# Shaping a minibinder for a Cu(I)-responsive transcriptional regulator

The target is a Cu(I)-responsive transcriptional regulator. The site lies in its N-terminal portion, where helices and neighboring loops present hydrophobic side chains among charged and polar groups.

Target sequence: MNIGEAAKATGMSVKMIRYYESIDLIQPHGRAESGYRIYMESDVHVMRFIRQTRALGFSIERVRHLLALWRDEDRASSDVKAVALKHVAELNAQIAELTSMRDSLDQLVQQCSGDSRSSCTILQGIQRMDVDDVRGVEAKADTSASGQSATATPQKAHNNCS

The starting design is a helical minibinder of 77 residues: SRRKPRAFARYLRRALRGLGLTPRVRRGLLAIIDRADEFPSLDEFFDQFGRYFLDNYGPSFDEFDAIYDEYERIRAQ

Computed backbone of the complex, before any changes:
């Protein structure tokens, strides 16, 4: 099938397929005599796997690692589990970071009287925020042996332990 | 030539203004953009930008598709 047919079969845009080819995440099965790319059903299965792992938030490099394991018939299931556990740990760190962001704002809201006065402790609190502290990059409330994040982001930040 | 990476960097700075990025993601993308002249080629610059963008900002395909279109337009010049 051509790239347009592969895009429809996988739910990827043609441009996304071309980008993934440019970074060697996918490879077409071959080329027709006219030079256009040819995709087989096995290529569509690989692309669907990429789409599914990306939807779970795996980085492109983690997806590359999972694809290598998928192609390796001698792989141990423990190797796949190790990659998945690293991703779970990264998701947990993102959750902790979002939780810290929510808790910081919630504290400001709780301190606000909510009346008609022009002074607003929420706005003043936001003005004083260090965004890196709210995101838990370094100077949160004392919970890390290393620079851990308690502020959630859509990122591979680690959680705050100890 | 540094002309193509600089042209693409100017486009990207404008394109990012219209996106709902967190401050951390915006800083990360701008750090890559600010180094546009330091990459070996436009292609290497885009590969690094695209990887960071897709890993940290997973919105509609339309935004990435527009960025990809501009990359190819500049690359073809």
């Amino acid at each position: 099938m051509n790239i347009g047919e592969a895009a429809k079969a996988t739910g990827m845009s043609v441009k996304m397929i071309r980008y993934y080819e440019s970074i060697d995440l996918i490879q077409p099965h071959g080329r027709a005599e006219s030079g256009y790319r040819i995709y087989m059903e096995s290529d569509v299965h690989v692309m669907r796997f990429i789409r599914q792992t990306r939807a779970l938030g795996f980085s492109i490099e983690r997806v590359r690692h999972l694809l290598a394991l998928w192609r390796d018939e001698d792989r141990a299931s423990s190797d796949v589990k190790a990659v998945a556990l690293k991703h779970v740990a990264e998701l947990n760190a993102q959750i902790a970071e979002l939780t810290s962001m929510r808790d910081s704002l919630d504290q400001l809201v709780q301190q606000c009287s909510g009346d008609s006065r022009s002074s607003c402790t929420i706005l003043q609190g936001i003005q004083r925020m260090d965004v890196d502290d709210v995101r838990g990059v370094e100077a949160k409330a004392d919970t890390s042996a290393s620079g851990q994040s308690a502020t959630a982001t859509p990122q591979k930040a680690h959680n705050n332990c100890s | 030539s540094r002309r193509k990476p600089r042209a693409f960097a100017r486009y990207l700075r404008r394109a990012l203004r219209g996106l709902g990025l967190t401050p951390r993601v915006r800083r990360g993308l701008l750090a890559i953009i600010d180094r546009a002249d330091e990459f070996p080629s436009l292609d290497e610059f885009f590969d690094q930008f695209g990887r960071y963008f897709l890993d940290n900002y997973g919105p509609s395909f339309d935004e990435f598709d527009a960025i990809y279109d501009e990359y190819e337009r500049i690359r073809a010049q």

All structures and binding outcomes here are computational estimates, and none has been measured.

In the starting model, binder helices 3 and 4 lie against target M16, Y19, I23 and I60, while their acidic side chains pair with target K15, R18 and R54. Each variant is built on the incumbent, meaning the best design so far, and compared with it. Residues belong to the binder unless marked as the target's.

## The charged periphery

D69->S leaves predicted binding about the same. On helix 4, D69 rests against target K15 and forms a salt bridge with it. Serine gives up the charge, but this variant cannot be placed reliably on the target, so its contacts are uncertain. The starting design remains the incumbent.

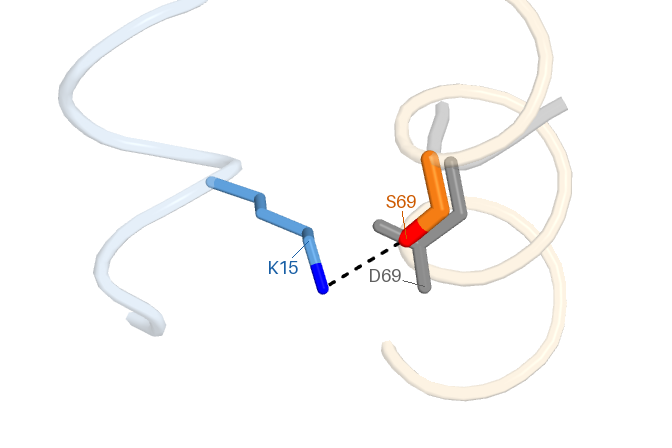
D69->S beside target K15, with the old side chain in gray, the new one in orange and target residues in blue. Each close-up shows one of several predicted models, with close polar atoms joined by dashes; the discussion ignores those that don't recur across predictions.

R24->P is expected to make little difference. R24, on helix 2, sits near the similarly charged target R135, whereas proline has no consistent partner in a shifted pose. Removing that possible repulsion brings no evident net benefit, and R24 stays.

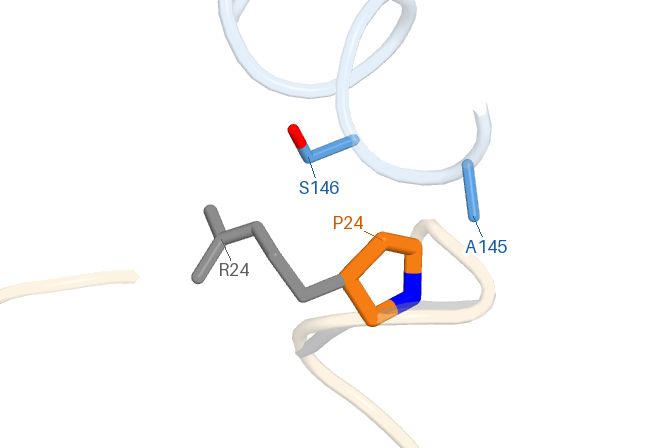
R24->P near target A145 and S146, with the old binder superimposed on the new pose.

With D69->G, predicted binding is again essentially unchanged. Glycine has no side chain to pair with target K15 and generally makes a helix more flexible, though the modelled complex is too uncertain to show the consequences. D69 is retained.

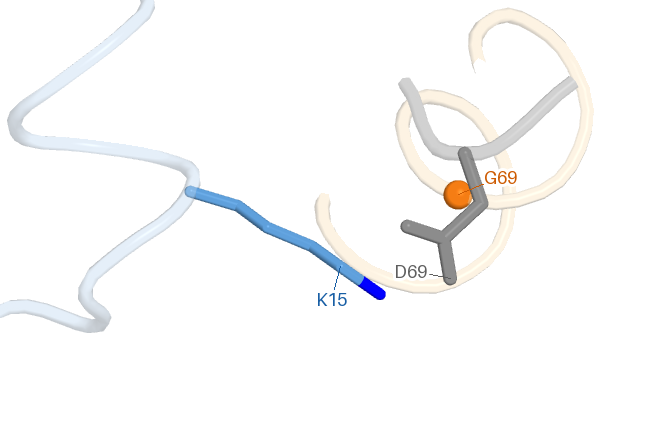
D69->G next to target K15.

## Helix 3 and the loop beyond it

The R51->L variant is predicted to bind more tightly and becomes the incumbent. R51, on helix 3, has a backbone hydrogen bond with target Y19 and a salt bridge with target E61. As the pose adjusts, leucine keeps the hydrogen bond, loses the bridge and packs against target I60. A snug nonpolar contact may be worth more here than an ion pair that competes with water.

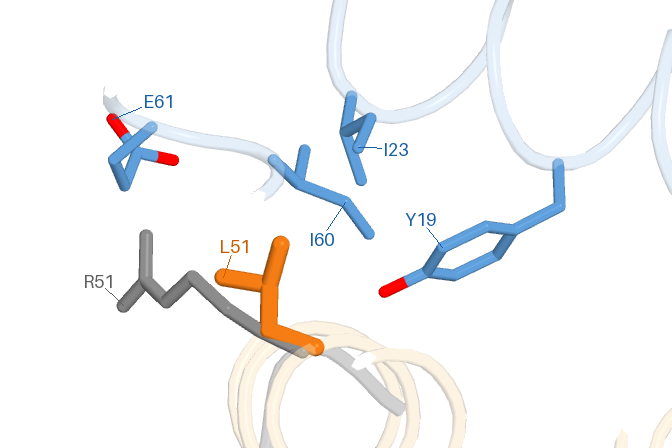
R51->L among target Y19, I23, I60 and E61.

F46->M is also expected to help, and it is carried forward. Both side chains pack against target Y19 from helix 3, but the binder repositions and Y68 gains contact with target R18. Flexible methionine may let the helices settle in a way that the rigid ring does not.

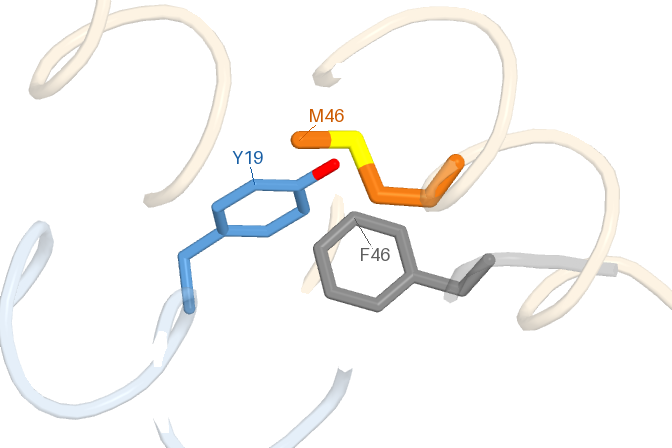
F46->M beside target Y19.

G58->W has little effect on predicted binding. This loop glycine has no lasting target contact, and tryptophan only grazes target R54 and A55. In the altered pose, D47 gains a hydrogen bond to target S22 while F61 loses its packing against target M16. These changes may offset each other, and G58 stays.

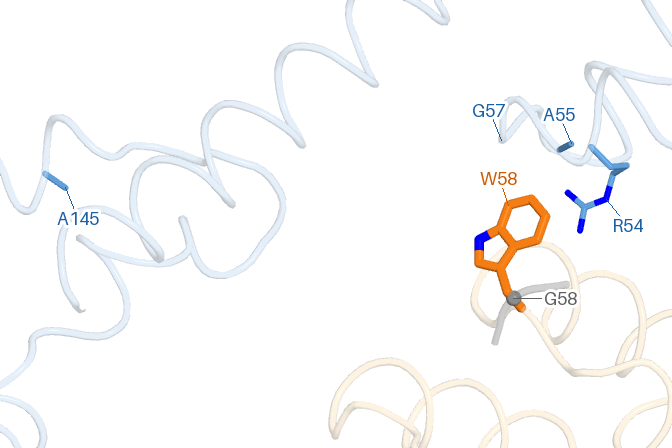
G58->W with target R54, A55, G57 and A145.

D55->P is predicted to impair binding severely and is set aside. From helix 3, D55 forms a salt bridge with target R54, touches target S59 and hydrogen bonds to the backbone of target I60. No dependable pose emerges for the variant. Proline cannot replace those polar interactions and tends to disrupt helices, either of which could explain the loss.

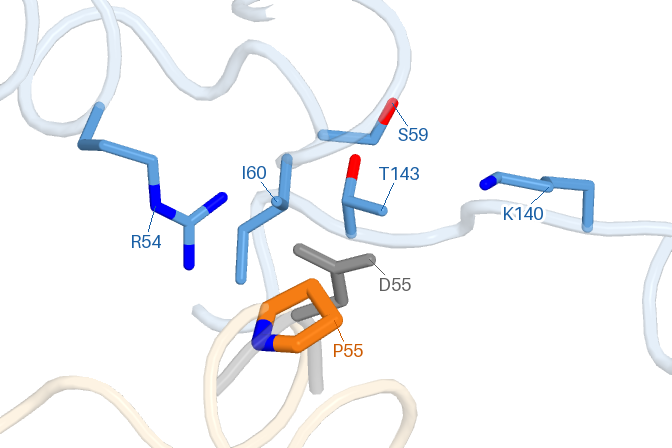
D55->P near target R54, S59 and I60, with the variant superimposed on the earlier design's pose.

## Along the flanks of the site

D69->S, now in the design carrying M46 and L51, is expected neither to help nor to hurt. The salt bridge to target K15 gives way to a glancing contact, but the pose moves and E72 pairs with that lysine instead. Such compensation could explain the tolerance. The incumbent is unchanged.

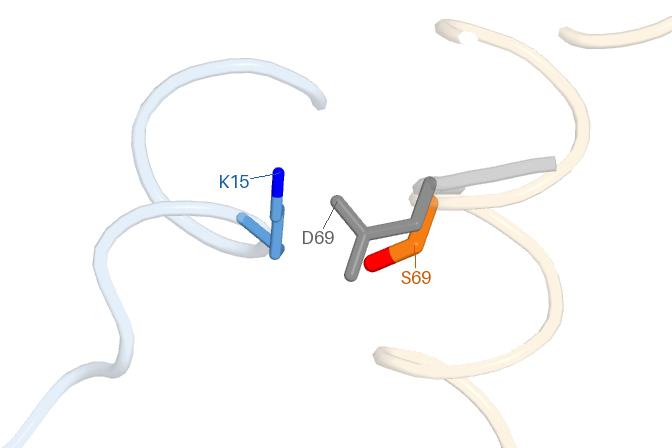
D69->S alongside target K15.

The N56->F variant is predicted to bind more weakly, so N56 is kept. This helix 3 asparagine only brushes target A145, and phenylalanine finds no stable partner as the binder shifts. The contacts do not explain the decline.

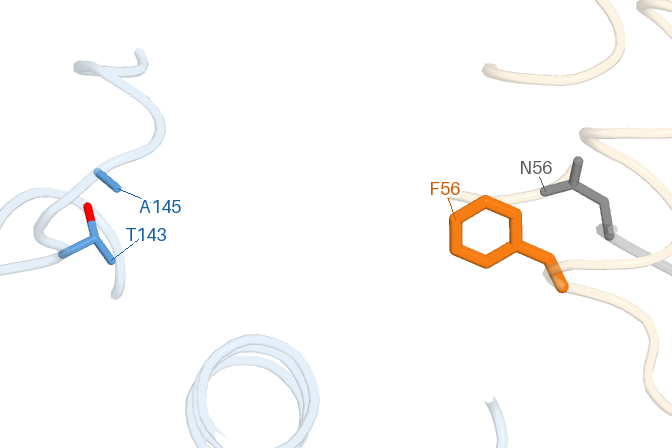
N56->F near target T143 and A145.

## Around target Y19

G50->R is expected to hurt badly and is dropped. G50, on helix 3, just reaches target Y19, and the arginine variant has no trustworthy placement. Glycine probably allows a close approach that a long, charged side chain obstructs. A residue with little contact can still matter for the room it leaves.

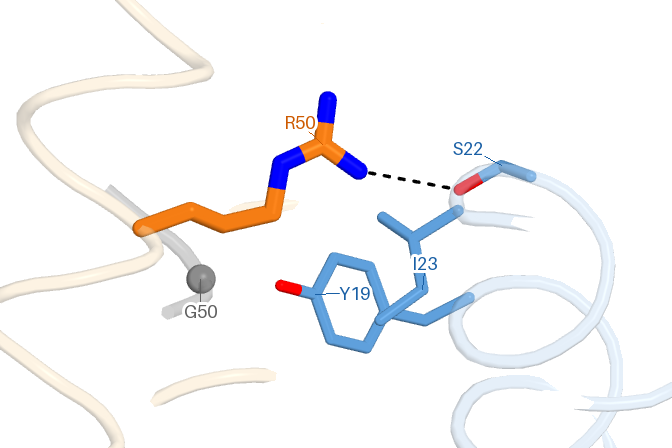
G50->R with target Y19, S22 and I23.

For F64->Y, the prediction is much weaker binding, and F64 stays. Its ring extends from helix 4 to pack against target M16 and Y19. Tyrosine adds only a hydroxyl, which might crowd this spot or become buried without a partner. The variant's pose is too uncertain to tell.

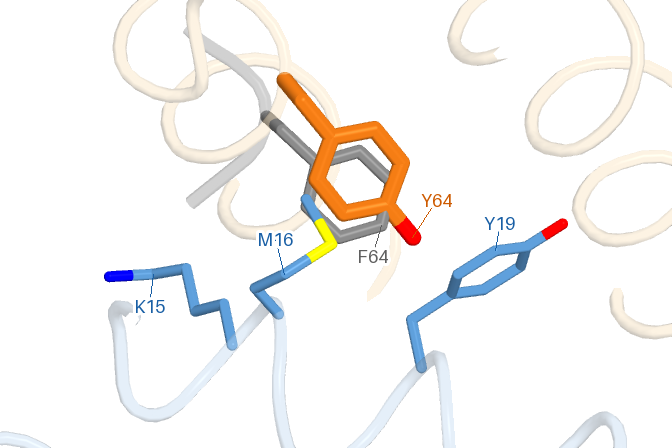
F64->Y among target K15, M16 and Y19.

D47->I is predicted to improve binding and joins the incumbent. Although the pose shifts, this helix 3 position keeps its backbone hydrogen bond with target Y19 and its packing against target I23. The likely gain is a better chemical match, since isoleucine can cover a nonpolar surface without the cost of stripping water from a carboxylate.

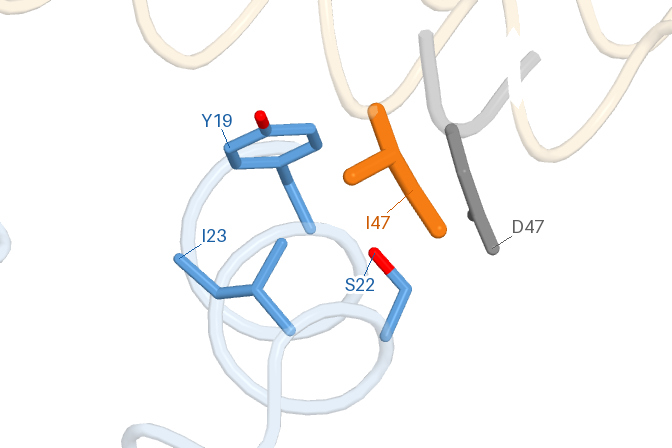
D47->I beside target Y19, S22 and I23.

L51->F is expected to hurt considerably, so leucine remains. Phenylalanine preserves the backbone hydrogen bond with target Y19 and the contact with target I60, and it also reaches target I23. The binder moves, however, suggesting that the larger ring is accommodated at the expense of the overall fit.

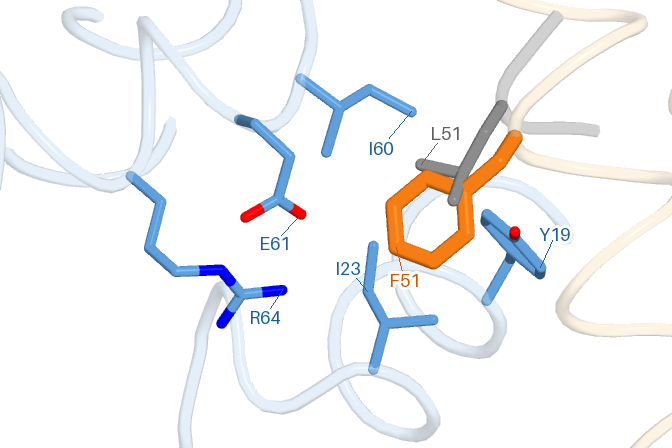
L51->F surrounded by target Y19, I23, I60, E61 and R64.

## The target loop at G11 to S13 and the adjoining helix

With F61->Q, the design is predicted to bind more tightly, and the substitution is kept. On helix 4, F61 packs against target M16. Glutamine instead lies against target M12 and hydrogen bonds to the backbone of target G11 and S13, while E72 gains a salt bridge to target K15. The amide plausibly suits this loop because it can satisfy backbone groups that a phenyl ring cannot.

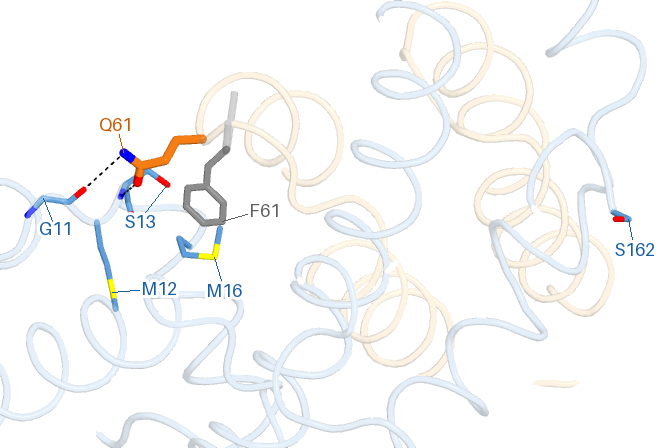
F61->Q with target G11, M12, S13 and M16.

E72->L makes no appreciable difference to predicted binding and is not adopted. This helix 4 glutamate forms salt bridges with target K15 and R18, whereas leucine simply packs against the arginine. Meanwhile, D69 gains packing against target K15, and R75 approaches the like charge of target R18. The new packing may roughly balance the poorer electrostatics.

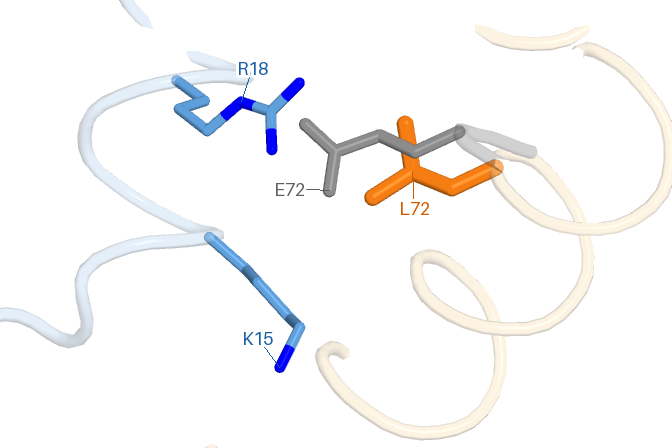
E72->L next to target K15 and R18.

The I47->V variant is predicted to bind about as tightly as the incumbent, which keeps I47. Valine retains both the backbone hydrogen bond with target Y19 and the contact with target I23. Nonpolar character seems to matter more here than the extra carbon.

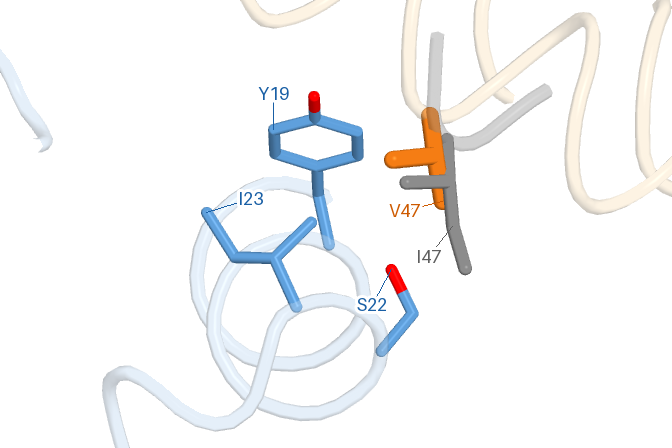
I47->V near target Y19, S22 and I23.

## The interface as a whole

The best design overall carries F46->M/D47->I/R51->L/F61->Q. It is predicted to bind far more tightly than the start, and its interface is modelled with confidence.

Final sequence: SRRKPRAFARYLRRALRGLGLTPRVRRGLLAIIDRADEFPSLDEFMIQFGLYFLDNYGPSQDEFDAIYDEYERIRAQ

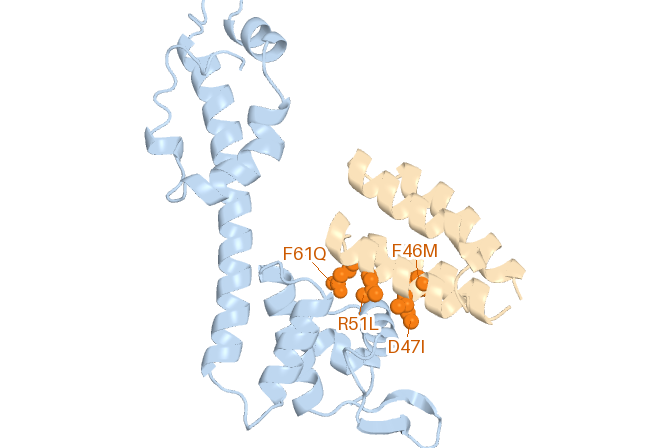
The final complex, with the target in pale blue, the binder in pale orange and side chains that differ from the start as orange spheres.

The predictions favor closely fitted nonpolar side chains over target M16, Y19, I23 and I60: methionine at 46, isoleucine or valine at 47, leucine at 51 and phenylalanine at 64, with glycine at 50 apparently leaving room. Around that core, they favor polar groups that reach the target backbone, namely aspartate at 55, which also pairs with target R54, and glutamine at 61. L54 and Y68 supply further packing and D65 hydrogen bonds to target S13, though no variant tests these positions.

The salt bridges from D69 and E72 appear individually dispensable, and the changes at 24 and 58 offer no predicted gain. The models argue against arginine at 50, phenylalanine at 51 or 56, proline at 55 and tyrosine at 64.